# Designing a nanobody against the CopY repressor

The target is the transcriptional repressor CopY from Planctomycetia, or possibly one domain of it.

Target sequence: MPPNSQQLSDAESDVLKTLWRLGPSTARQINEDLQQQGQTWAHTTVLTLLQRLEAKQCVHIDKSSFAHIFRPAVTRDKLLRGRVTDLIENFCDGAASPMLQALVKGHRFSDDEIAQFRDLLDKLEQRGKRTQD

The binder is a nanobody (VHH), numbered sequentially along its chain.

Starting sequence: QVQLVESGGGLVQAGGSLRLSCAASGSISSFNIDGWYRQAPGKQRELVATIVSNGIAEYADSVKGRFTISRDNAKNTVYLQMNSLKPEDTAVYYCRHRDYEGLGVYDYWGQGTQVTVSS

Modelled complex:
């Protein structure tokens, strides 16, 4: 279970994003990718961050091989939904509309993104009609 | 449904070389052949080499410096170049496609290719 009230540090988020990009990886593979992105952490720092992520239930460790294999324990989608739900409950009194309005007002959307939003709204509307039938 | 086909195994003398290939086909949502494993008679299957999507590789100590894993994403294929082969490298070699759906991990294995290194 991801922690309800805990947030990831910036460093922890960078490691988790790396795992989403690479898939299951050793700590060395993760650190080499981070170094290619400009990060200068020591190997032991990456290990510490991975252990913290495991404690937060964001990473699983497979210990069956010569090197431990780390993989994500949460998807990007699940993490985002949890954070959005927390915002809605903490700042929007459980209503999604203020959060959606803030997103729409504060972000520039491409035509493709607008089309995706229309499709999502159409699907939501269709589910409502089928349920009432 | 992912299908994996290993090839390139055979009989070789100690000090020789072989190149293994693993090609993925079928209903692939993403290419994720992530490694080569081997199983010698009477032993557990062990990871030999792994490669992540950006090409960074990791090796078991017993093969480091002798084996090289690589990938060709356009062909959905992963290779294992095996140089300076030793009799202890004798095993069936398997590749693995790892699909993770949500938070589950689903492993697909090839049929294996025999590598026999004579002394």
């Amino acid at each position: 279970m991801p922690p309800n009230s805990q947030q990831l540090s910036d460093a922890e988020s960078d490691v988790l994003k790396t795992l989403w990009r690479l898939g299951p990886s050793t700590a060395r593979q993760i650190n080499e990718d981070l170094q290619q992105q400009g990060q200068t952490w020591a190997h032991t720092t990456v290990l510490t961050l991975l252990q913290r992520l495991e404690a937060k239930q964001c990473v699983h460790i497979d210990k069956s091989s010569f090197a431990h294999i780390f993989r994500p324990a949460v998807t990007r989608d699940k993490l985002l939904r949890g954070r959005v739900t927390d915002l809605i409950e903490n700042f929007c009194d459980g209503a999604a509309s203020p959060m959606l309005q803030a997103l729409v007002k504060g972000h520039r959307f491409s035509d493709d993104e607008i089309a995706q939003f229309r499709d999502l709204l159409d699907k939501l509307e269709q589910r409502g009609k089928r349920t009432q039938d | 449904q992912v299908q994996l086909v290993e090839s390139g195994g055979g009989l070789v003398q100690a000090g020789g070389s072989l190149r293994l290939s693993c090609a993925a086909s079928g209903s692939i949502s993403s290419f994720n052949i992530d490694g080569w494993y081997r199983q010698a008679p009477g032993k557990q299957r062990e990871l030999v080499a792994t490669i992540v999507s950006n090409g960074i590789a990791e090796y078991a100590d017993s093969v480091k410096g002798r084996f090289t894993i690589s990938r060709d994403n356009a062909k959905n294929t992963v290779y294992l170049q095996m140089n300076s082969l030793k009799p202890e490298d004798t095993a069936v070699y398997y590749c693995r496609h790892r699909d993770y759906e949500g938070l589950g991990v689903y492993d697909y294995w090839g049929q294996g290719t025999q590598v026999t290194v004579s002394s």

The target site spans a helix–loop–helix stretch from Arg21 to Gln36, plus strands and loops from Asp62 to Thr75. All structures and outcomes here are model predictions, with no experiment behind them. Each design mutates the template, the best sequence so far, and its mutations are kept only if it becomes the new template.

## 1. What does A57L do in CDR2?

The binder's Ala57 has no consistent target contact. With leucine, predicted binding is essentially unchanged, and the starting template stays. Leu57 makes no lasting contact either, which may explain the tie, although the binder's Asn54 gains a hydrogen bond to the target's Gln29.

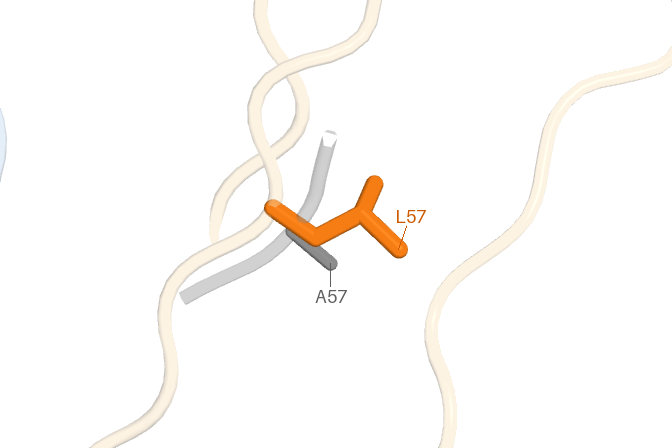
A57L, with no target residue close enough to draw; close-ups show old side chains in gray, new ones in orange and target residues in blue. Only one of the repeated predictions is pictured each time, with dashes for its possible hydrogen bonds; a bond that most other predictions lack is treated as absent in the text.

## 2. What follows from N54G?

Asn54, in CDR2, has no stable hold on the target in the template. Removing its side chain is predicted to be harmless but no improvement. There may be little to lose here, though the variant's placement on the target is uncertain.

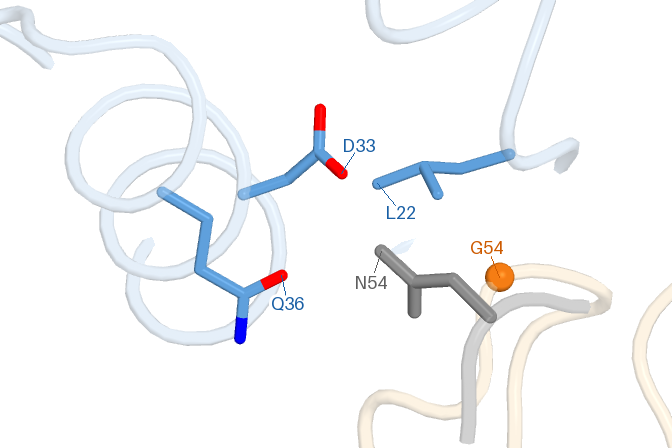
N54G laid onto the template's pose, with target Leu22, Asp33 and Gln36.

## 3. How do E58F and L103F fare together?

Glu58 in CDR2 forms a salt bridge with the target's Arg28 and rests against its Phe66. Leu103 in CDR3 lies against target Ala73 and hydrogen-bonds through its backbone to target Arg71. The pair is predicted to impair binding, and no reliable pose emerges. Phenylalanine cannot form the salt bridge, a plausible cost, but either mutation could be responsible.

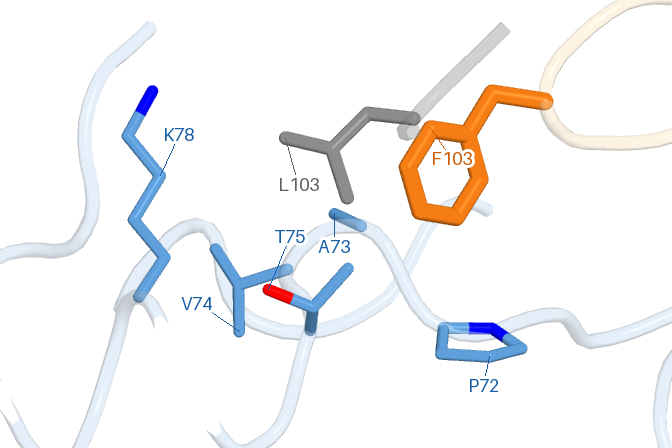
L103F with target Pro72, Ala73, Val74, Thr75 and Lys78.

## 4. What about S53D, Y100M and G102R?

The binder's Ser53 (CDR2) and Gly102 (CDR3) lack regular contacts, while Tyr100 (CDR3) leans on the target's Pro24. This design is expected to be a weaker binder, and its position is unresolved. Adding charges while removing a ring from beside Pro24 leaves several possible causes.

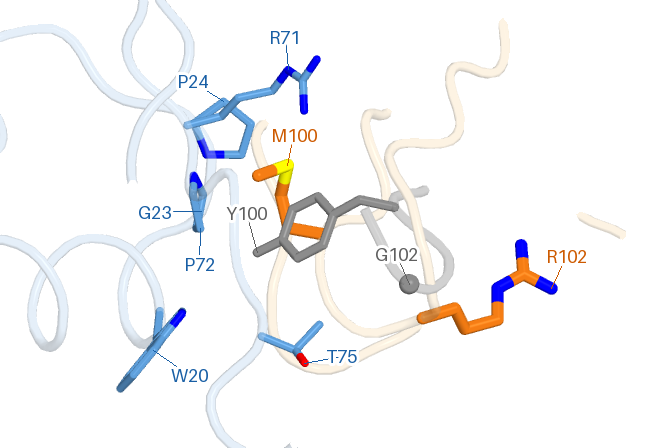
Y100M and G102R laid onto the template's pose, with target residues including Pro24, Arg71 and Thr75.

## 5. What happens with G102F?

Gly102 holds nothing on the target consistently. Phenylalanine here is predicted to be harmful and leaves no dependable pose. A bulky ring might crowd the interface or alter the shape of CDR3, but contacts cannot settle this.

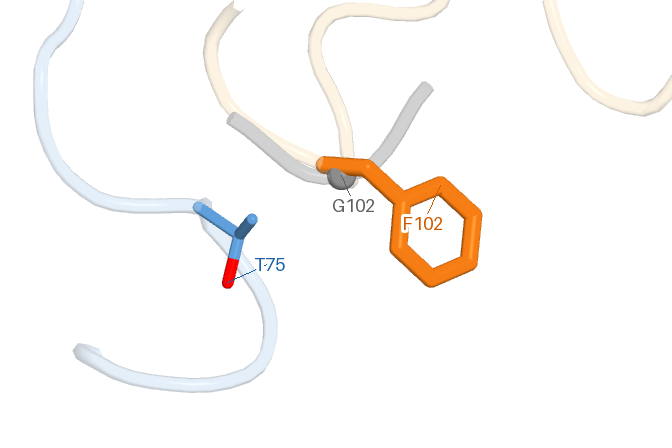
G102F with target Thr75.

## 6. What happens with G102P?

The same noncontacting glycine becomes proline. Predicted binding is about unchanged, so the template stays, and the pose is again doubtful. Since compact, rigid proline is tolerated, phenylalanine's problem may be size more than lost flexibility.

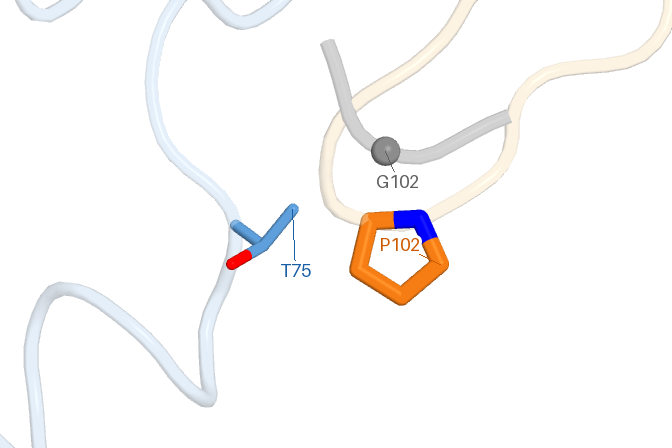
G102P laid onto the template's pose, with target Thr75.

## 7. What do I56R and Y100Q do?

Ile56 in CDR2 sits against the target's Gln29, and Tyr100 against its Pro24. Predicted binding is reduced, with no trustworthy placement. Both mutations put flexible polar side chains where largely nonpolar ones meet the target, which may weaken packing, but their effects cannot be separated.

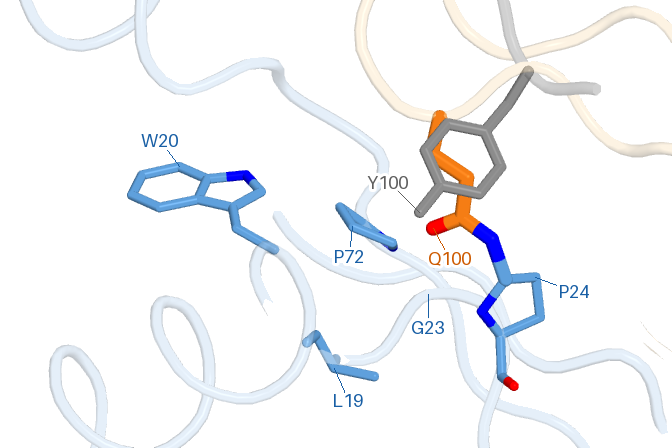
Y100Q with target residues including Trp20, Pro24 and Pro72.

## 8. How does I51L fare?

Ile51 in CDR2 makes no persistent target contact. The swap is predicted to be harmless, without earning a place in the template. Leu51 also stays clear of the target, so this conservative change probably leaves the interface alone.

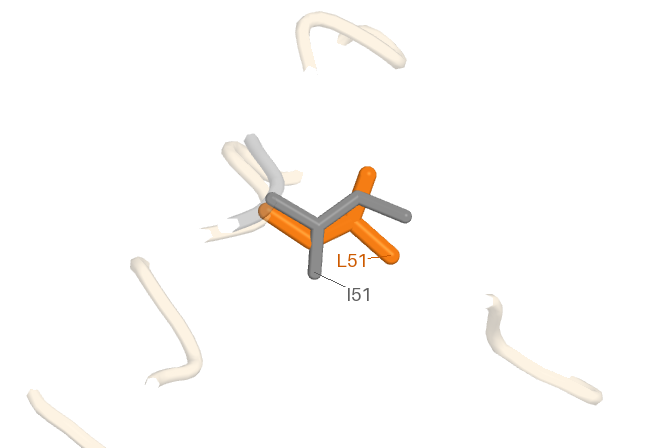
I51L, with no target residue near enough to draw.

## 9. What does E58P do?

Glu58, which pairs with target Arg28 and touches target Phe66, now changes alone. Proline is predicted to impair binding, and the model cannot place the variant reliably. Like phenylalanine in design 3, it removes the negative charge, suggesting that the acid matters, though proline could also distort the backbone.

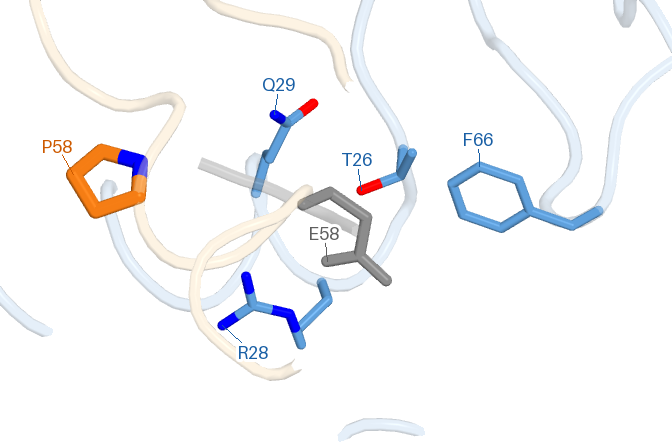
E58P laid onto the template's pose, with target Thr26, Arg28, Gln29 and Phe66.

## 10. What comes of V52S with R98L?

Val52 in CDR2 only grazes the target's Pro24 and Gln29, and Arg98 in CDR3 only grazes its Asp62. Predicted binding is improved, and both mutations enter the template.

Ser52 settles against Gln29, and Leu98 against target Pro24 and Ile69. Elsewhere, the binder's Phe31 meets Arg21, its Ile33 meets Pro24 and its Thr50 hydrogen-bonds to Gln29, while Leu103 loses its backbone bond to Arg71. Leucine probably suits the nonpolar patch better than a charged arginine, and the smaller serine may let CDR2 approach more closely. Neither can be credited alone.

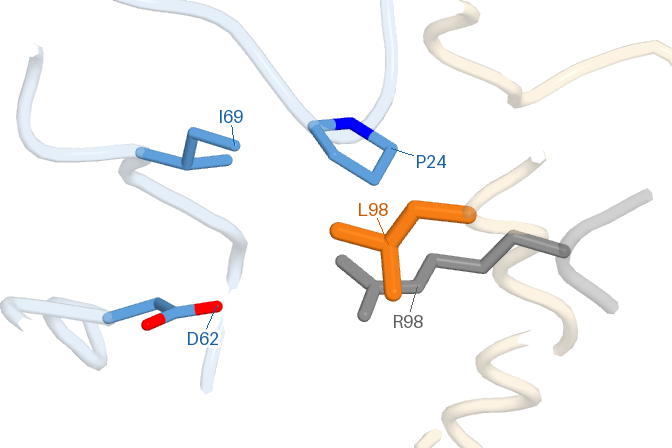
R98L with target Pro24, Asp62 and Ile69.

## 11. What does A57P do in CDR2?

The binder's Ala57 still has no regular target contact. Proline is predicted to be helpful and joins the template. It merely brushes target Gln29, while the binder's Ile33 gains contact with target Ile69. Leucine made no difference on the earlier template, so the benefit may come from a stiffer backbone more than from added nonpolar surface.

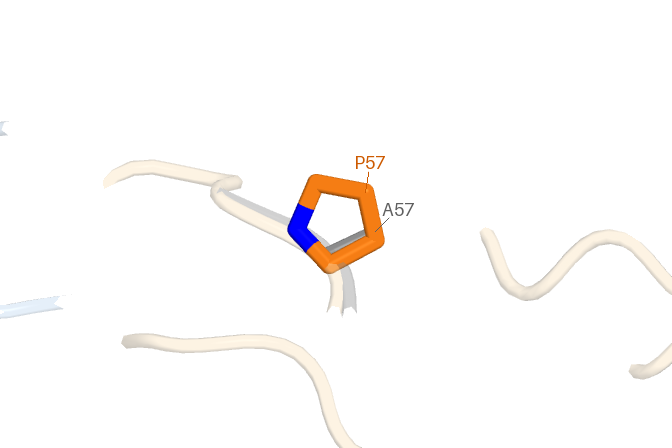
A57P, with no target residue within drawing distance.

## 12. How do I33Y, S53L and L103D combine?

Ile33 in CDR1 now covers the target's Pro24, Ser25 and Ile69. Ser53 hydrogen-bonds to the backbone of target Leu22, and Leu103 lies along target Ala73, Val74 and Thr75. The combination is expected to be a weaker binder and is dropped.

The pose shifts. Tyr33 keeps Pro24 and Ile69 and hydrogen-bonds to Gln29, but Leu53 only skims Leu22, and Asp103 only skims target His60 and Arg71. The binder's Phe31 trades Arg21 for Pro24 and Pro72, its Arg96 bonds to Ser65, and its framework Leu47 leaves Ser65 and Phe66. The lost hydroxyl at 53 and lost packing at 103 may outweigh the new contacts, or the larger tyrosine may force the shift.

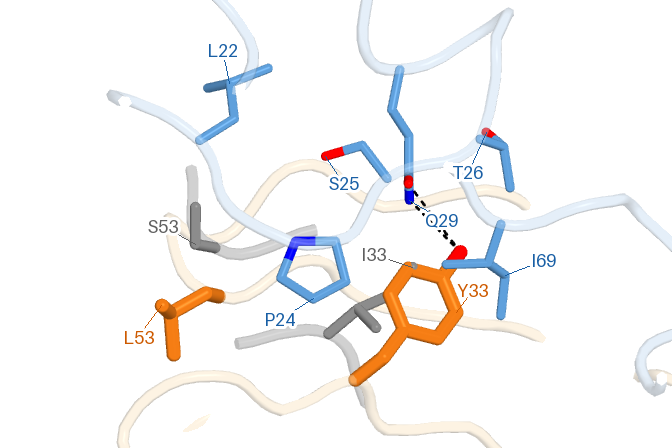
I33Y and S53L with target residues including Leu22, Pro24, Gln29 and Ile69.

## 13. What about P57D with V105Y?

Pro57 lightly touches the target's Gln29, and Val105 in CDR3 rests against its Arg71. Predicted binding is greatly reduced, no credible pose remains, and the template stands. Giving up the helpful proline probably contributes, and tyrosine may be too large beside Arg71, but their shares are unknown.

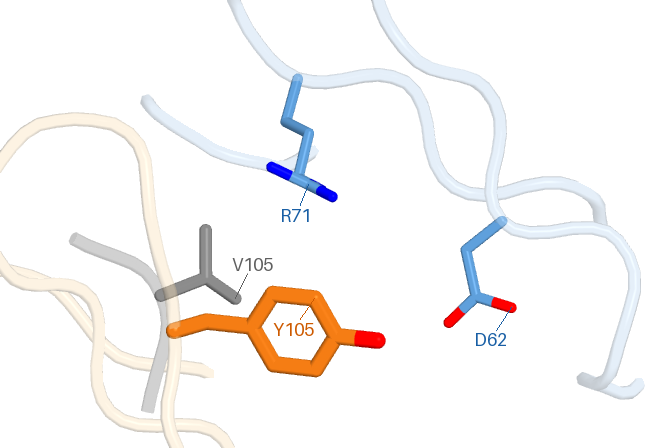
V105Y with target Asp62 and Arg71.

## 14. What do F31L and T50S do?

Phe31 in CDR1 contacts the target's Arg21 and Gly23, and Thr50 in CDR2 hydrogen-bonds to its Gln29. The pair is predicted to make little difference and is not kept. Leu31 lightly touches target Trp20 through Pro24, and the binder's Leu47 loses Ser65. Ser50 preserves the hydrogen bond, so the retained hydroxyl may help explain the tie.

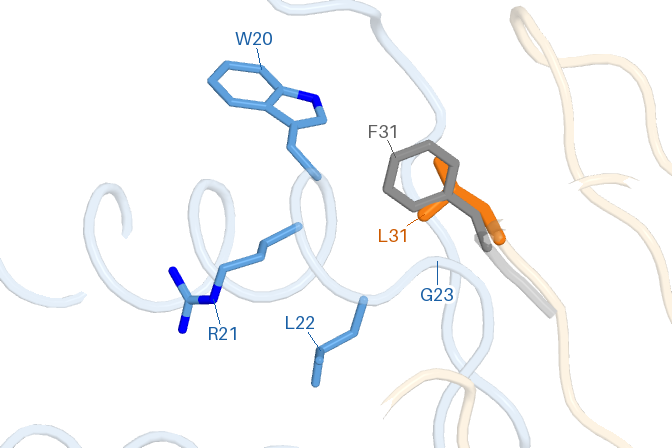
F31L with target Trp20, Arg21, Leu22 and Gly23.

## 15. How does N32S fare?

Asn32 in CDR1 has only glancing contact with the target's Leu22 and Pro24. Serine is predicted to be harmless, and the template stays as it is. Ser32 touches the same residues just as lightly, suggesting that either small polar side chain will do.

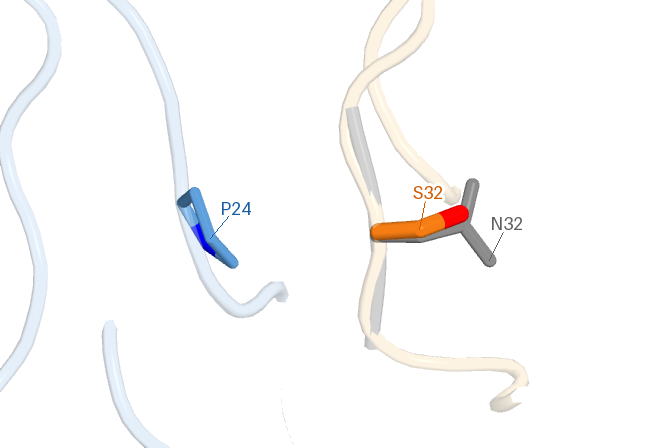
N32S with target Pro24.

## 16. What comes of I33L, D99F and Y100V?

Ile33 lies against the target's Pro24, Ser25 and Ile69. In CDR3, Asp99 has no lasting contact, and Tyr100 meets target Pro24 and Pro72. This design is expected to be a stronger binder and becomes the template.

Leu33 keeps the same partners, Phe99 brushes Pro24, and Val100 sits against Pro24 and Arg71. The binder's Phe31 loses Arg21, and its Thr50 loses the bond to Gln29. A more hydrophobic surface around Pro24 may explain the gain, though no mutation is isolated. Tyrosine at 100 appears dispensable, so its loss need not explain designs 4 and 7.

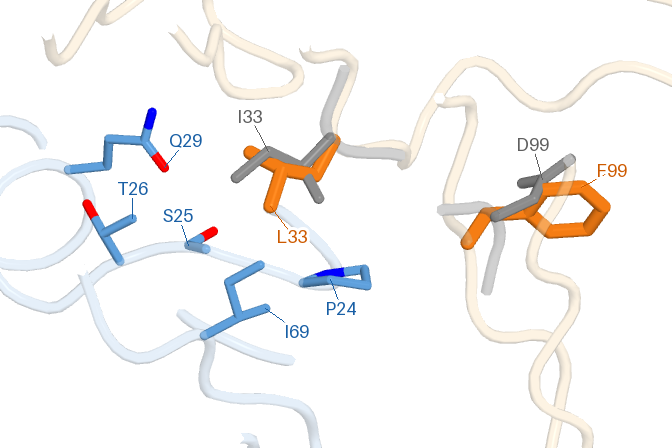
I33L and D99F with target residues including Pro24, Ser25 and Ile69.

## 17. How do R96K, F99P and G102N combine?

In CDR3, Arg96 forms a salt bridge with the target's Asp62, Phe99 grazes its Pro24, and Gly102 grazes its Thr75. The trio is predicted to impair binding severely and is discarded.

None of the new residues holds a consistent contact. The binder's Leu33 loses Ser25, and its Val100 trades Pro24 and Arg71 for Gly23, although Glu58 regains its salt bridge to Arg28 and Leu103 reaches Pro72. Lysine keeps the charge but may lack the geometry to hold Asp62, and the other mutations could reshape the loop.

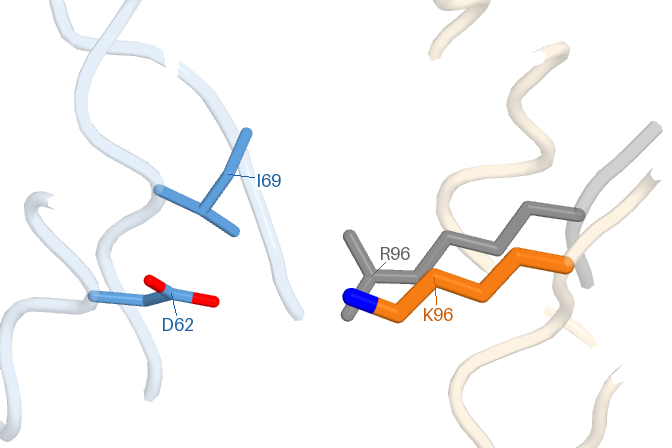
R96K with target Asp62 and Ile69.

## What does this target want from a binder?

The best overall is design 16, carrying I33L, V52S, A57P, R98L, D99F and Y100V. Its predicted binding is far better than the start's, with moderate confidence in the modelled interface.

Final sequence: QVQLVESGGGLVQAGGSLRLSCAASGSISSFNLDGWYRQAPGKQRELVATISSNGIPEYADSVKGRFTISRDNAKNTVYLQMNSLKPEDTAVYYCRHLFVEGLGVYDYWGQGTQVTVSS

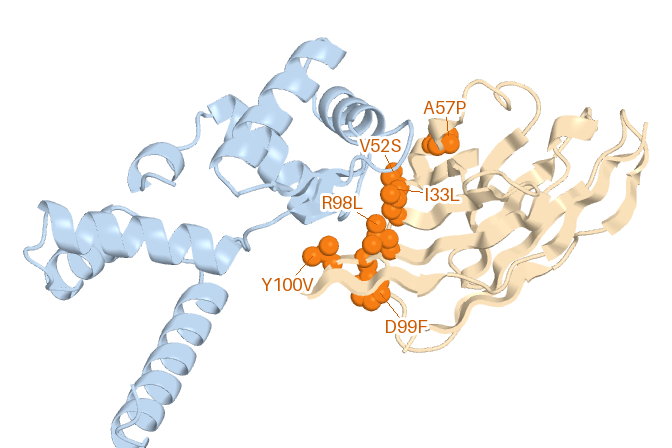
The final complex, with the target pale blue, the binder pale orange and side chains that differ from the start as orange spheres.

The predictions favor aliphatic side chains at binder positions 33, 98 and 100 around the target's Pro24, with Leu33 also reaching Ile69. Nonpolar residues line the rest of this face: the binder's Leu47 and Ala60 meet Phe66, Leu103 meets Thr75, and Val105 meets Arg71. Arg96 supplies a salt bridge to target Asp62.

In CDR2, they favor proline at 57, whose backbone bonds to target Arg28 in the final model, and glutamate at 58, which bonds to Thr26 and lies against Arg28. Small polar residues fit alongside: Ser52 touches Gln29, Ser53 bonds to the Leu22 backbone, and Asn54 bonds to Asp33. Ile56 rests against Gln29 and Glu32, its backbone bonding to Gln29.

The clearest things to avoid are proline at 58 and phenylalanine at 102, each predicted to be harmful alone. Charges at 53, 56, 57 or 103, tyrosine at 33 or 105, and lysine at 96 are also suspect, but were tested only alongside other mutations.